Q: The target is antibiotic biosynthesis monooxygenase from Actinomycetes: MTEVSTVAVIIAKPGSSAEVERALRDLVEASHAEPGCLHYSLHRGLPDPNLFFTVEKWGSQGDLDAHLGSSHVAAALTAAGTLLAAPPNIMPAEPLTVGDPDKGVF

The starting nanobody, numbered sequentially along its chain, is: QVQLQESGGGLVEAGGSLRLSCLGSGLTEPFLWVGWFRQAPGKEREFVASIVWRSGKTNYADSVKGRFTISRDNAKNTVYLQMSSLKPEDTAVYYCAGMGGSEGGVWGQGTQVTVSS

Co-folded model of the target and the binder:
């Protein structure tokens, strides 16, 4: 099965970014324990500190499905769901390998 | 525009059952993840149940396990929450939420469930 890349965009309501970040950090730690998680990193927007996104890699579509159905994703939404401007936007993708593998593959 | 519309709420006696529906409209593709949340008066919104659209994998809050069932109908772009053995503490406004796809995340408007003793 083909690896799946994912970007998730999370926008905190004004004044909520610290609590949202805390929930996302907990989510990252739990997600790293999943056997299907090949990469999971958290990023904060430079021009807008209420913007966060994750860059993720999963061993398969089934591994991403297991992540989305996990108790730690549910816990993150319980902790932070009403602090977000909208529910997260999750964009799974097929990795396209091109160029220098040290720079074009993660 | 993408919208979620909840329906099926109402007044029911303790021990009773109710089925909520969450209909998606304006979608070019189904959401990746659909969930139900609820908010009782004076409390924060809490997670109830979720389903991963593609796989059908479900998750439930401990307070509803064994009593509530989430399911989906692919053909109707609809998610259901079957609630059984209802208790007064299940009284809340129930919201559905969708995540993923090109349209982004969406909350529904909410539907009131009231469980009388």
């Amino acid at each position: 099965m083909t690896e799946v890349s994912t970007v998730a965009v999370i926008i905190a309501k004004p004044g909520s970014s610290a609590e949202v970040e805390r929930a996302l950090r907990d989510l990252v730690e739990a997600s790293h324990a999943e056997p299907g998680c090949l990469h999971y990193s958290l990023h904060r927007g430079l021009p807008d500190p209420n913007l966060f996104f994750t860059v993720e890699k999963w061993g398969s579509q089934g591994d991403l499905d297991a992540h989305l159905g996990s108790s730690h994703v549910a816990a993150a939404l319980t902790a932070a769901g009403t602090l977000l401007a909208a529910p997260p936007n999750i964009m799974p993708a097929e990795p396209l390998t091109v160029g220098d593998p040290d720079k074009g593959v993660f | 525009q993408v919208q979620l519309q909840e329906s099926g709420g109402g007044l029911v006696e303790a021990g009773g059952s109710l089925r909520l529906s969450c209909l998606g409209s304006g979608l070019t593709e189904p959401f990746l993840w659909v969930g139900w949340f609820r908010q009782a008066p004076g409390k924060e919104r809490e997670f109830v149940a979720s389903i991963v659209w593609r796989s059908g994998k479900t998750n439930y809050a401990d307070s509803v396990k064994g009593r509530f069932t989430i399911s989906r109908d692919n053909a109707k772009n609809t998610v259901y929450l079957q609630m059984s053995s209802l208790k007064p503490e299940d009284t809340a406004v129930y919201y559905c939420a969708g995540m993923g796809g090109s349209e982004g995340g969406v909350w529904g408007q909410g539907t009131q469930v009231t469980v009388s003793s």

A: All structures and binding effects discussed here are computed predictions, not measurements.

Q: The binder's Val52 rests against target Asp65 and Leu68, while its Lys57 makes no lasting contact. Does Val52Thr/Lys57Arg reduce affinity?

A: No, it raises predicted affinity, and this variant becomes the running best. Thr52 keeps target Leu68 and hydrogen-bonds to Asp65, while Arg57 forms a salt bridge with that aspartate and lies against target Ala66 and Gly69. Binder Arg54 loses its own bridge. Both swaps plausibly suit the carboxylate, but their contributions can't be separated.

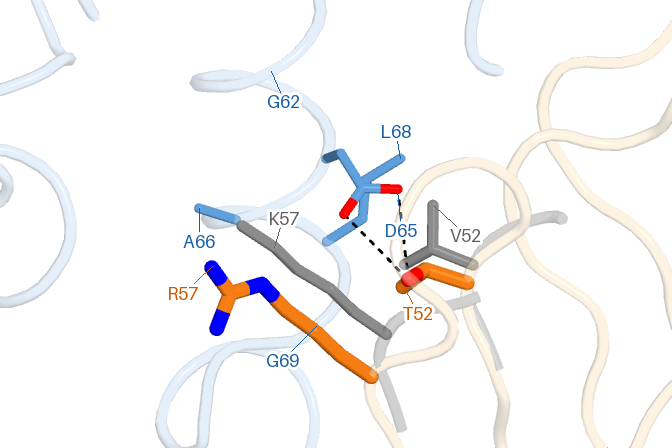
Val52Thr/Lys57Arg beside target Asp65, Ala66, Leu68 and Gly69, with old side chains gray, new ones orange and target residues blue. The close-ups each come from a single predicted structure, whose polar contacts are dashed; only those that persist from model to model count as bonds in the text.

Q: Binder Asn59 hydrogen-bonds to the backbone of target Gly69 and touches Ala74. Should Asn59Leu be avoided?

A: No, it boosts predicted binding and is carried forward. Leu59 meets target Ser71 instead, binder Trp33 gains a hydrogen bond to the target's Leu68 backbone, and binder Phe37 reaches target Leu77. Better seating nearby may outweigh the lost bond.

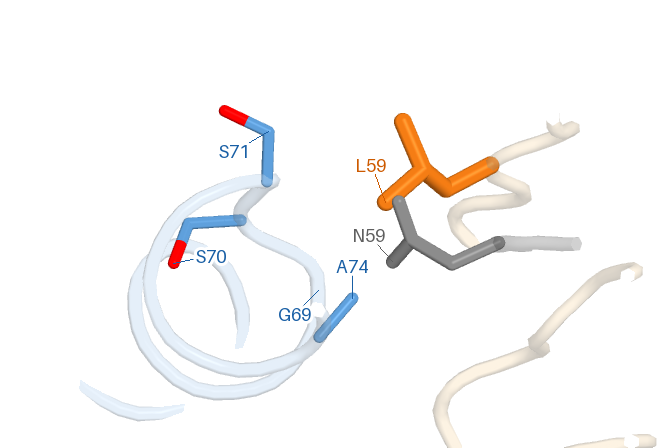
Asn59Leu beside target Gly69, Ser71 and Ala74.

Q: Besides making that bond, Trp33 presses against target Leu68 and Leu77. Will Trp33Leu let the binder engage more strongly?

A: No, far less strongly in the prediction. Leucine only grazes those residues, probably because it lacks the indole's breadth, and it has no ring NH to donate a hydrogen bond.

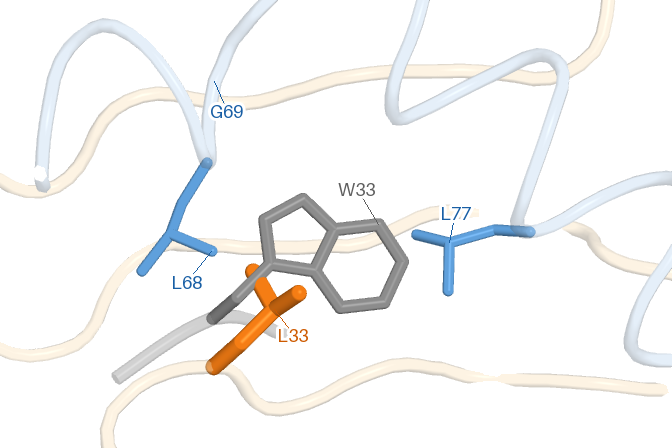
Trp33Leu near target Leu68, Gly69 and Leu77.

Q: In the binder's CDR3 loop, Gly105 skims target Ala86 through Asn89, and Val106 skims Pro87. Does Gly105Leu/Val106Met reduce affinity?

A: Yes, predicted affinity falls sharply. Leu105 gains packing and a backbone hydrogen bond with target Pro88, while Met106 finds no stable partner. Binder Thr52 and Ser55 lose hydrogen bonds to target Asp65, suggesting that the added bulk unsettles the fit elsewhere.

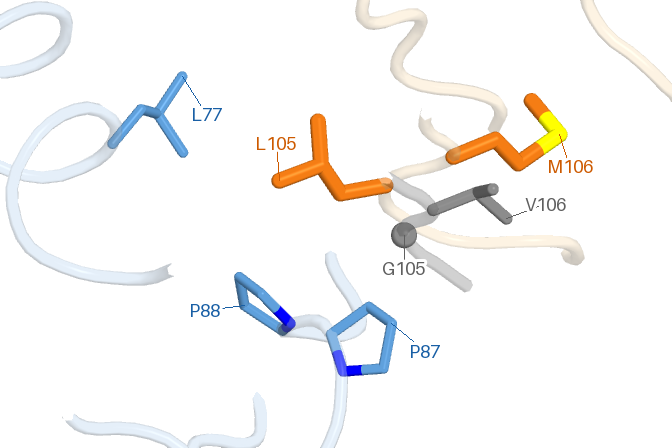
Gly105Leu/Val106Met near target Leu77, Pro87 and Pro88.

Q: Binder Arg54 touches target Gln61 and Asp65, hydrogen-bonding to both. Should Arg54Tyr/Val106Tyr, which also replaces that peripheral valine, be avoided?

A: No, modelled binding improves, making this the running best. Tyr54 lies across target Gln61, Gly62 and Asp65, and the aspartate picks up a backbone bond from binder Ser55 and a salt bridge from Arg57. Tyr106 only brushes target Pro87. The ring's fit against the helix at Gly62 may explain the gain, though either swap could contribute.

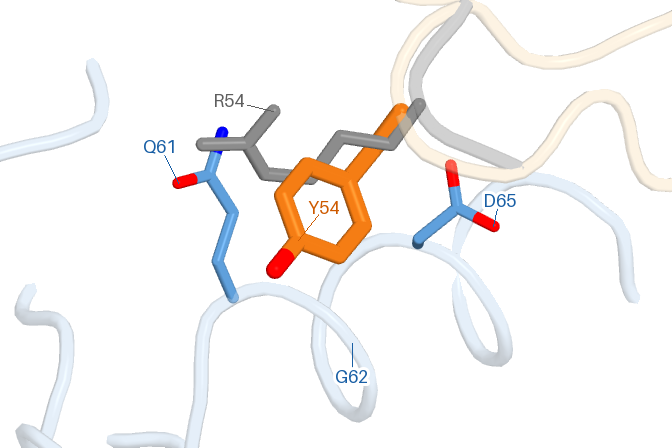
Arg54Tyr beside target Gln61, Gly62 and Asp65.

Q: Binder Gly98 lightly touches target Pro87, as Gly104 does Pro88 and Asn89. Will Gly98Tyr/Gly104Tyr strengthen engagement?

A: No, it is expected to be much weaker. Neither ring makes substantial contact, and binder Leu32 and Trp33 lose, respectively, packing and a hydrogen bond with target Leu68. The loop may need glycine's small size or flexibility.

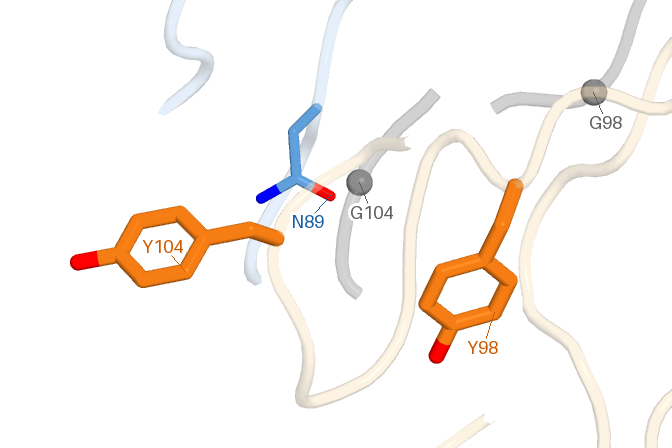
Gly98Tyr/Gly104Tyr with target Asn89.

Q: Binder Leu32 sits against target Leu68 and Pro92, and Tyr54 against Gln61, Gly62 and Asp65. Does Leu32Val/Tyr54Met lower affinity?

A: Yes, computed affinity drops. Val32 trades target Pro92 for Ile90, Met54 misses target Gly62, and binder Ser55 loses its backbone bond to Asp65. Either valine's shorter reach or the missing ring could be responsible.

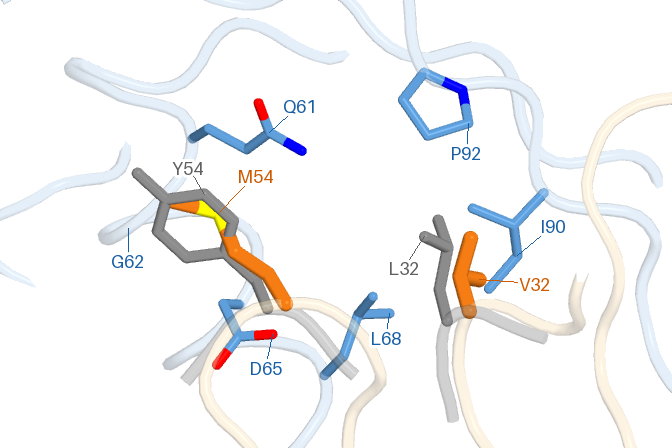
Leu32Val/Tyr54Met among target Gln61, Gly62, Asp65, Leu68, Ile90 and Pro92.

Q: Should Tyr54Phe/Leu59Ile be avoided? It alters the same ring on the helix, plus the leucine touching target Ser71.

A: Yes, predicted binding drops. Phe54 keeps tyrosine's contacts and Ile59 spans target Gly69, Ser70 and Ser71, so the contacts don't explain the loss.

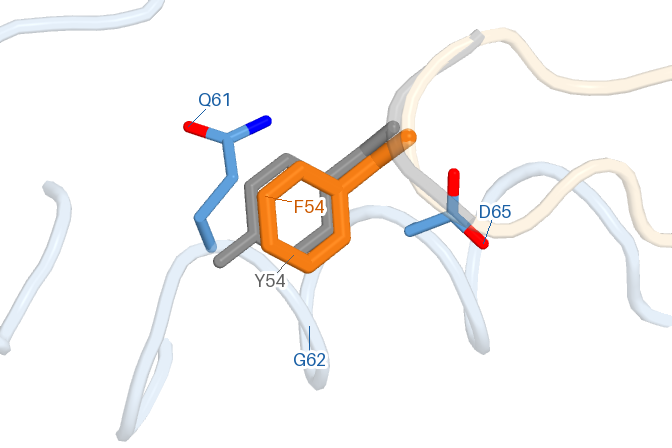
Tyr54Phe beside target Gln61, Gly62 and Asp65.

Q: Binder Gly100 hardly reaches target Ile90, while Leu32 contacts target Leu68 and Pro92. Will Leu32Val/Gly100Arg give a stronger hold?

A: No, the modelled hold is far weaker. Val32 again exchanges target Pro92 for Ile90, to which Arg100 bonds backbone to backbone. Binder Arg57 loses its salt bridge to target Asp65, which may contribute.

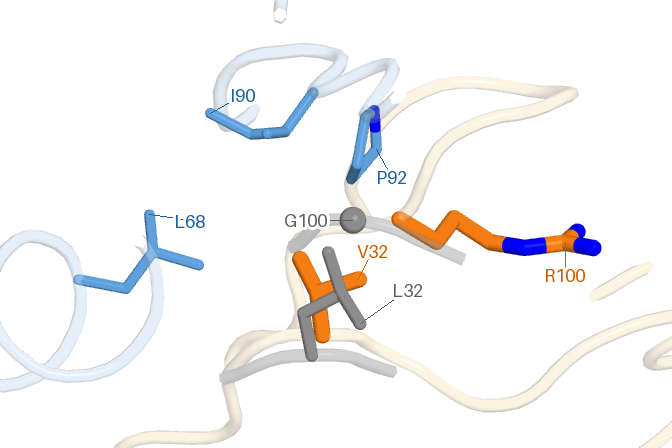
Leu32Val/Gly100Arg near target Leu68, Ile90 and Pro92.

Q: Binder Gly98 and Gly105 only skim the target loop around Pro87. Does Gly98Ser/Gly105Pro reduce affinity?

A: Yes, it is predicted to. Ser98 stays marginal, and although Pro105 nestles against target Pro87, Pro88 and Asn89, binder Leu32 leaves target Leu68. A stiffer CDR3 may shift the fit.

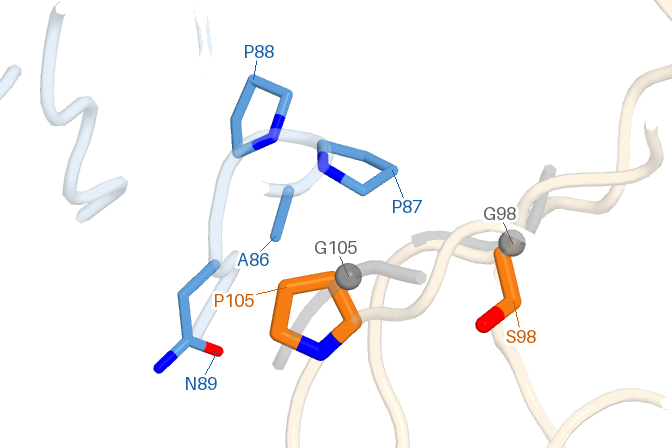
Gly98Ser/Gly105Pro along target Ala86 through Asn89.

Q: Should Gly98Leu/Gly100Arg be avoided, given that these glycines scarcely touch target Pro87 and Ile90?

A: Yes, computed binding declines. Leu98 adds little contact, and Arg100 again bonds to the target's Ile90 backbone while binder Arg57 loses its salt bridge. That looks like a poor exchange.

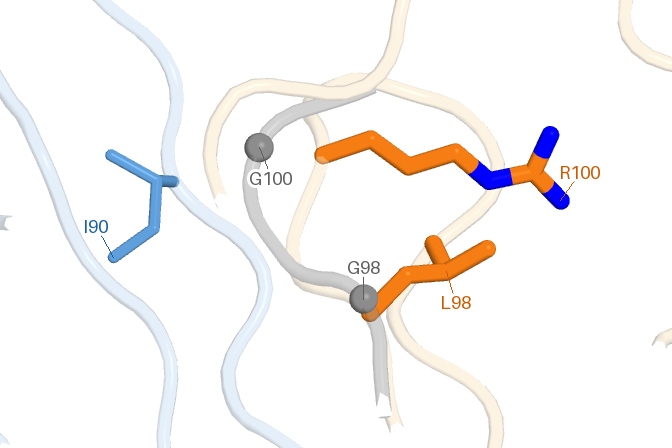
Gly98Leu/Gly100Arg with target Ile90.

Q: Binder Met99 lies among target Leu77, Pro88 and Ile90, and Gly105 skirts the target's Pro87 loop. Will Met99Leu/Gly105Thr engage more strongly?

A: No, much less strongly, as modelled. Of those three partners, Leu99 retains only Ile90. Thr105 meets target Pro87 and bonds to the Pro88 backbone, but binder Arg45, Arg57 and Trp107 each lose an interaction. Methionine's reach may matter, though this pair doesn't isolate it.

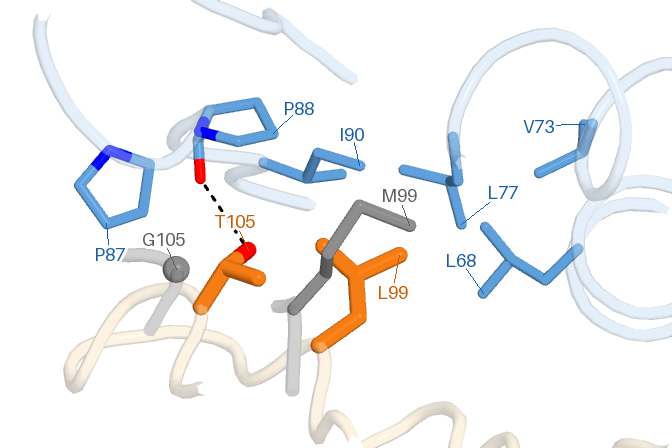
Met99Leu/Gly105Thr among target Leu77, Pro87, Pro88 and Ile90.

Q: Binder Ser55 bonds to target Asp65 through both backbone and side chain, while Tyr106 brushes target Pro87. Does Ser55Gln/Tyr106His reduce affinity?

A: No, predicted affinity is about the same, and the running best stays. Gln55 keeps the backbone bond and leans on the aspartate, perhaps offsetting the lost hydroxyl bond. His106 remains peripheral.

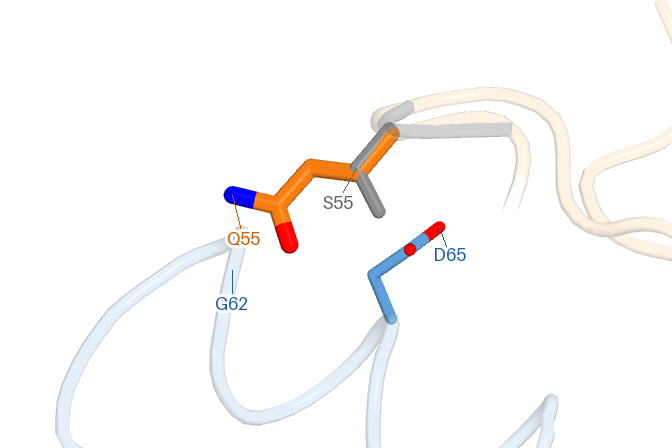
Ser55Gln beside target Gly62 and Asp65.

Q: Binder Leu59 touches target Ser71, and Met99 spans target Leu77, Pro88 and Ile90. Should Leu59Thr/Met99Phe be avoided?

A: Yes, expected binding drops steeply. Thr59 trades its packing for a bond to the target's Gly69 backbone, and Phe99 loses target Ile90. A rigid ring may fit less well than flexible methionine, and threonine resembles the earlier, less favored asparagine in its bonding.

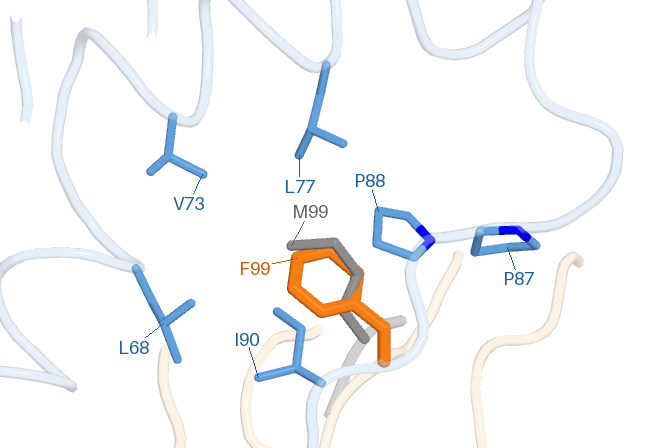
Met99Phe among target Leu77, Pro88 and Ile90.

Q: Binder Thr52 bonds to target Asp65 and touches Leu68, while Tyr54 covers target Gln61, Gly62 and Asp65. Will Thr52His/Tyr54His strengthen engagement?

A: No, predicted engagement is far weaker. No reliable bound arrangement emerges, so crowding by His52 is only a guess.

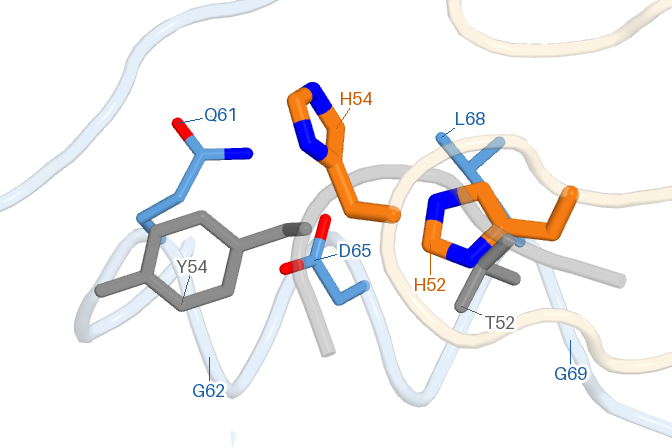
Thr52His/Tyr54His with target Gln61, Gly62, Asp65 and Leu68.

Q: Does Thr52Ile/Gly104Asp reduce affinity? It replaces that partner of target Asp65 and a glycine grazing target Pro88 and Asn89.

A: Yes, greatly, in the prediction. Ile52 touches target Asp65, Leu68 and Gly69 without a hydrogen bond, and binder Tyr54 and Ser55 lose their backbone bonds to the aspartate. A new bond from Asp104 to target Asn89 apparently cannot compensate.

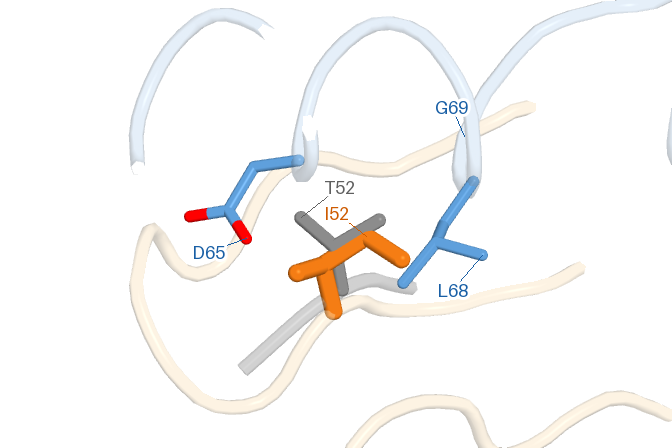
Thr52Ile beside target Asp65, Leu68 and Gly69.

Q: Should Thr52Lys be avoided? It puts a positive charge where threonine meets target Asp65 and Leu68.

A: Yes, modelled binding falls sharply, and the binder can't be placed with confidence. Lysine is probably too long for this spot, despite its complementary charge.

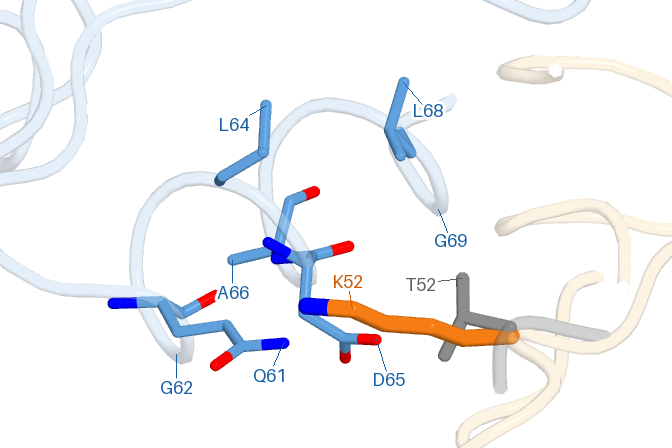
Thr52Lys laid onto the earlier design's pose, near target Leu64, Asp65 and Leu68.

Q: Will Thr52Val, restoring the starting residue at that contact with target Asp65 and Leu68, give stronger engagement?

A: No, computed engagement weakens. Val52 touches both residues but makes no hydrogen bond, and binder Tyr54 loses contacts along the helix. Since valine and threonine are similar in shape, this single swap points to the hydroxyl's value.

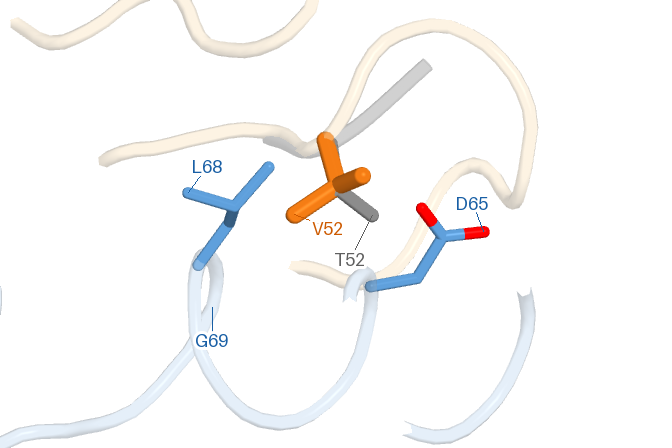
Thr52Val beside target Asp65, Leu68 and Gly69.

Q: Binder Trp53 makes only glancing contact with target Gln61 and Asp65. Does Trp53Tyr reduce affinity?

A: No, predicted affinity is roughly unchanged, and the swap isn't kept. Tyr53 just grazes the aspartate, suggesting a peripheral role, although binder Tyr54 loses target Gly62 and Arg57 loses its salt bridge.

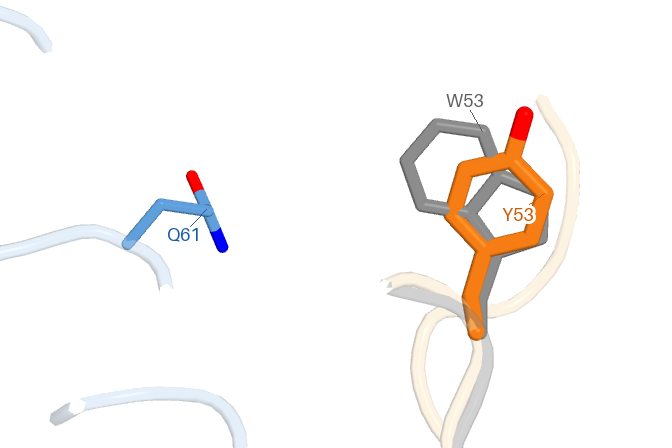
Trp53Tyr with target Gln61.

Q: Which design is best overall?

A: The one carrying Val52Thr/Arg54Tyr/Lys57Arg/Asn59Leu/Val106Tyr, predicted to bind far better than the start, with a confidently modelled interface: QVQLQESGGGLVEAGGSLRLSCLGSGLTEPFLWVGWFRQAPGKEREFVASITWYSGRTLYADSVKGRFTISRDNAKNTVYLQMSSLKPEDTAVYYCAGMGGSEGGYWGQGTQVTVSS

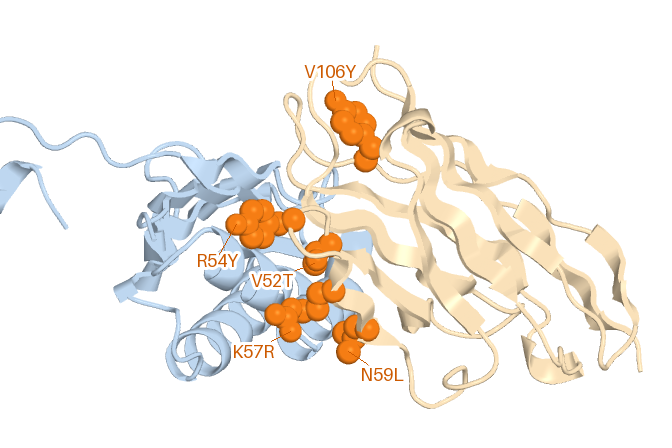
The whole final complex, with the target pale blue, the binder pale orange and side chains that differ from the start as orange spheres.

Q: What does this target want from a binder?

A: The predictions favor polar partners around target Asp65: a small hydroxyl-bearing residue at binder position 52, supported by serine or glutamine at 55 and arginine at 57, with Tyr54 lying along the helix.

They also favor broad hydrophobic coverage. The binder places Trp33 on target Leu68 and Leu77, Leu32 on Leu68 and Pro92, and Met99 among Leu77, Pro88 and Ile90, with leucine preferred at 59. Its framework residues Phe37, Arg45, Phe47 and Trp107 extend the interface, while positions 53 and 106 seem to tolerate other aromatics.

They disfavor shrinking binder Trp33 to leucine, and enlarging Thr52 or removing its hydroxyl. Every variant replacing binder Leu32, Met99 or a glycine at 98, 100, 104 or 105 also fares worse, though always with two swaps at once. New CDR3 contacts repeatedly come with losses elsewhere, so the fit of the whole interface appears to matter more than any added contact.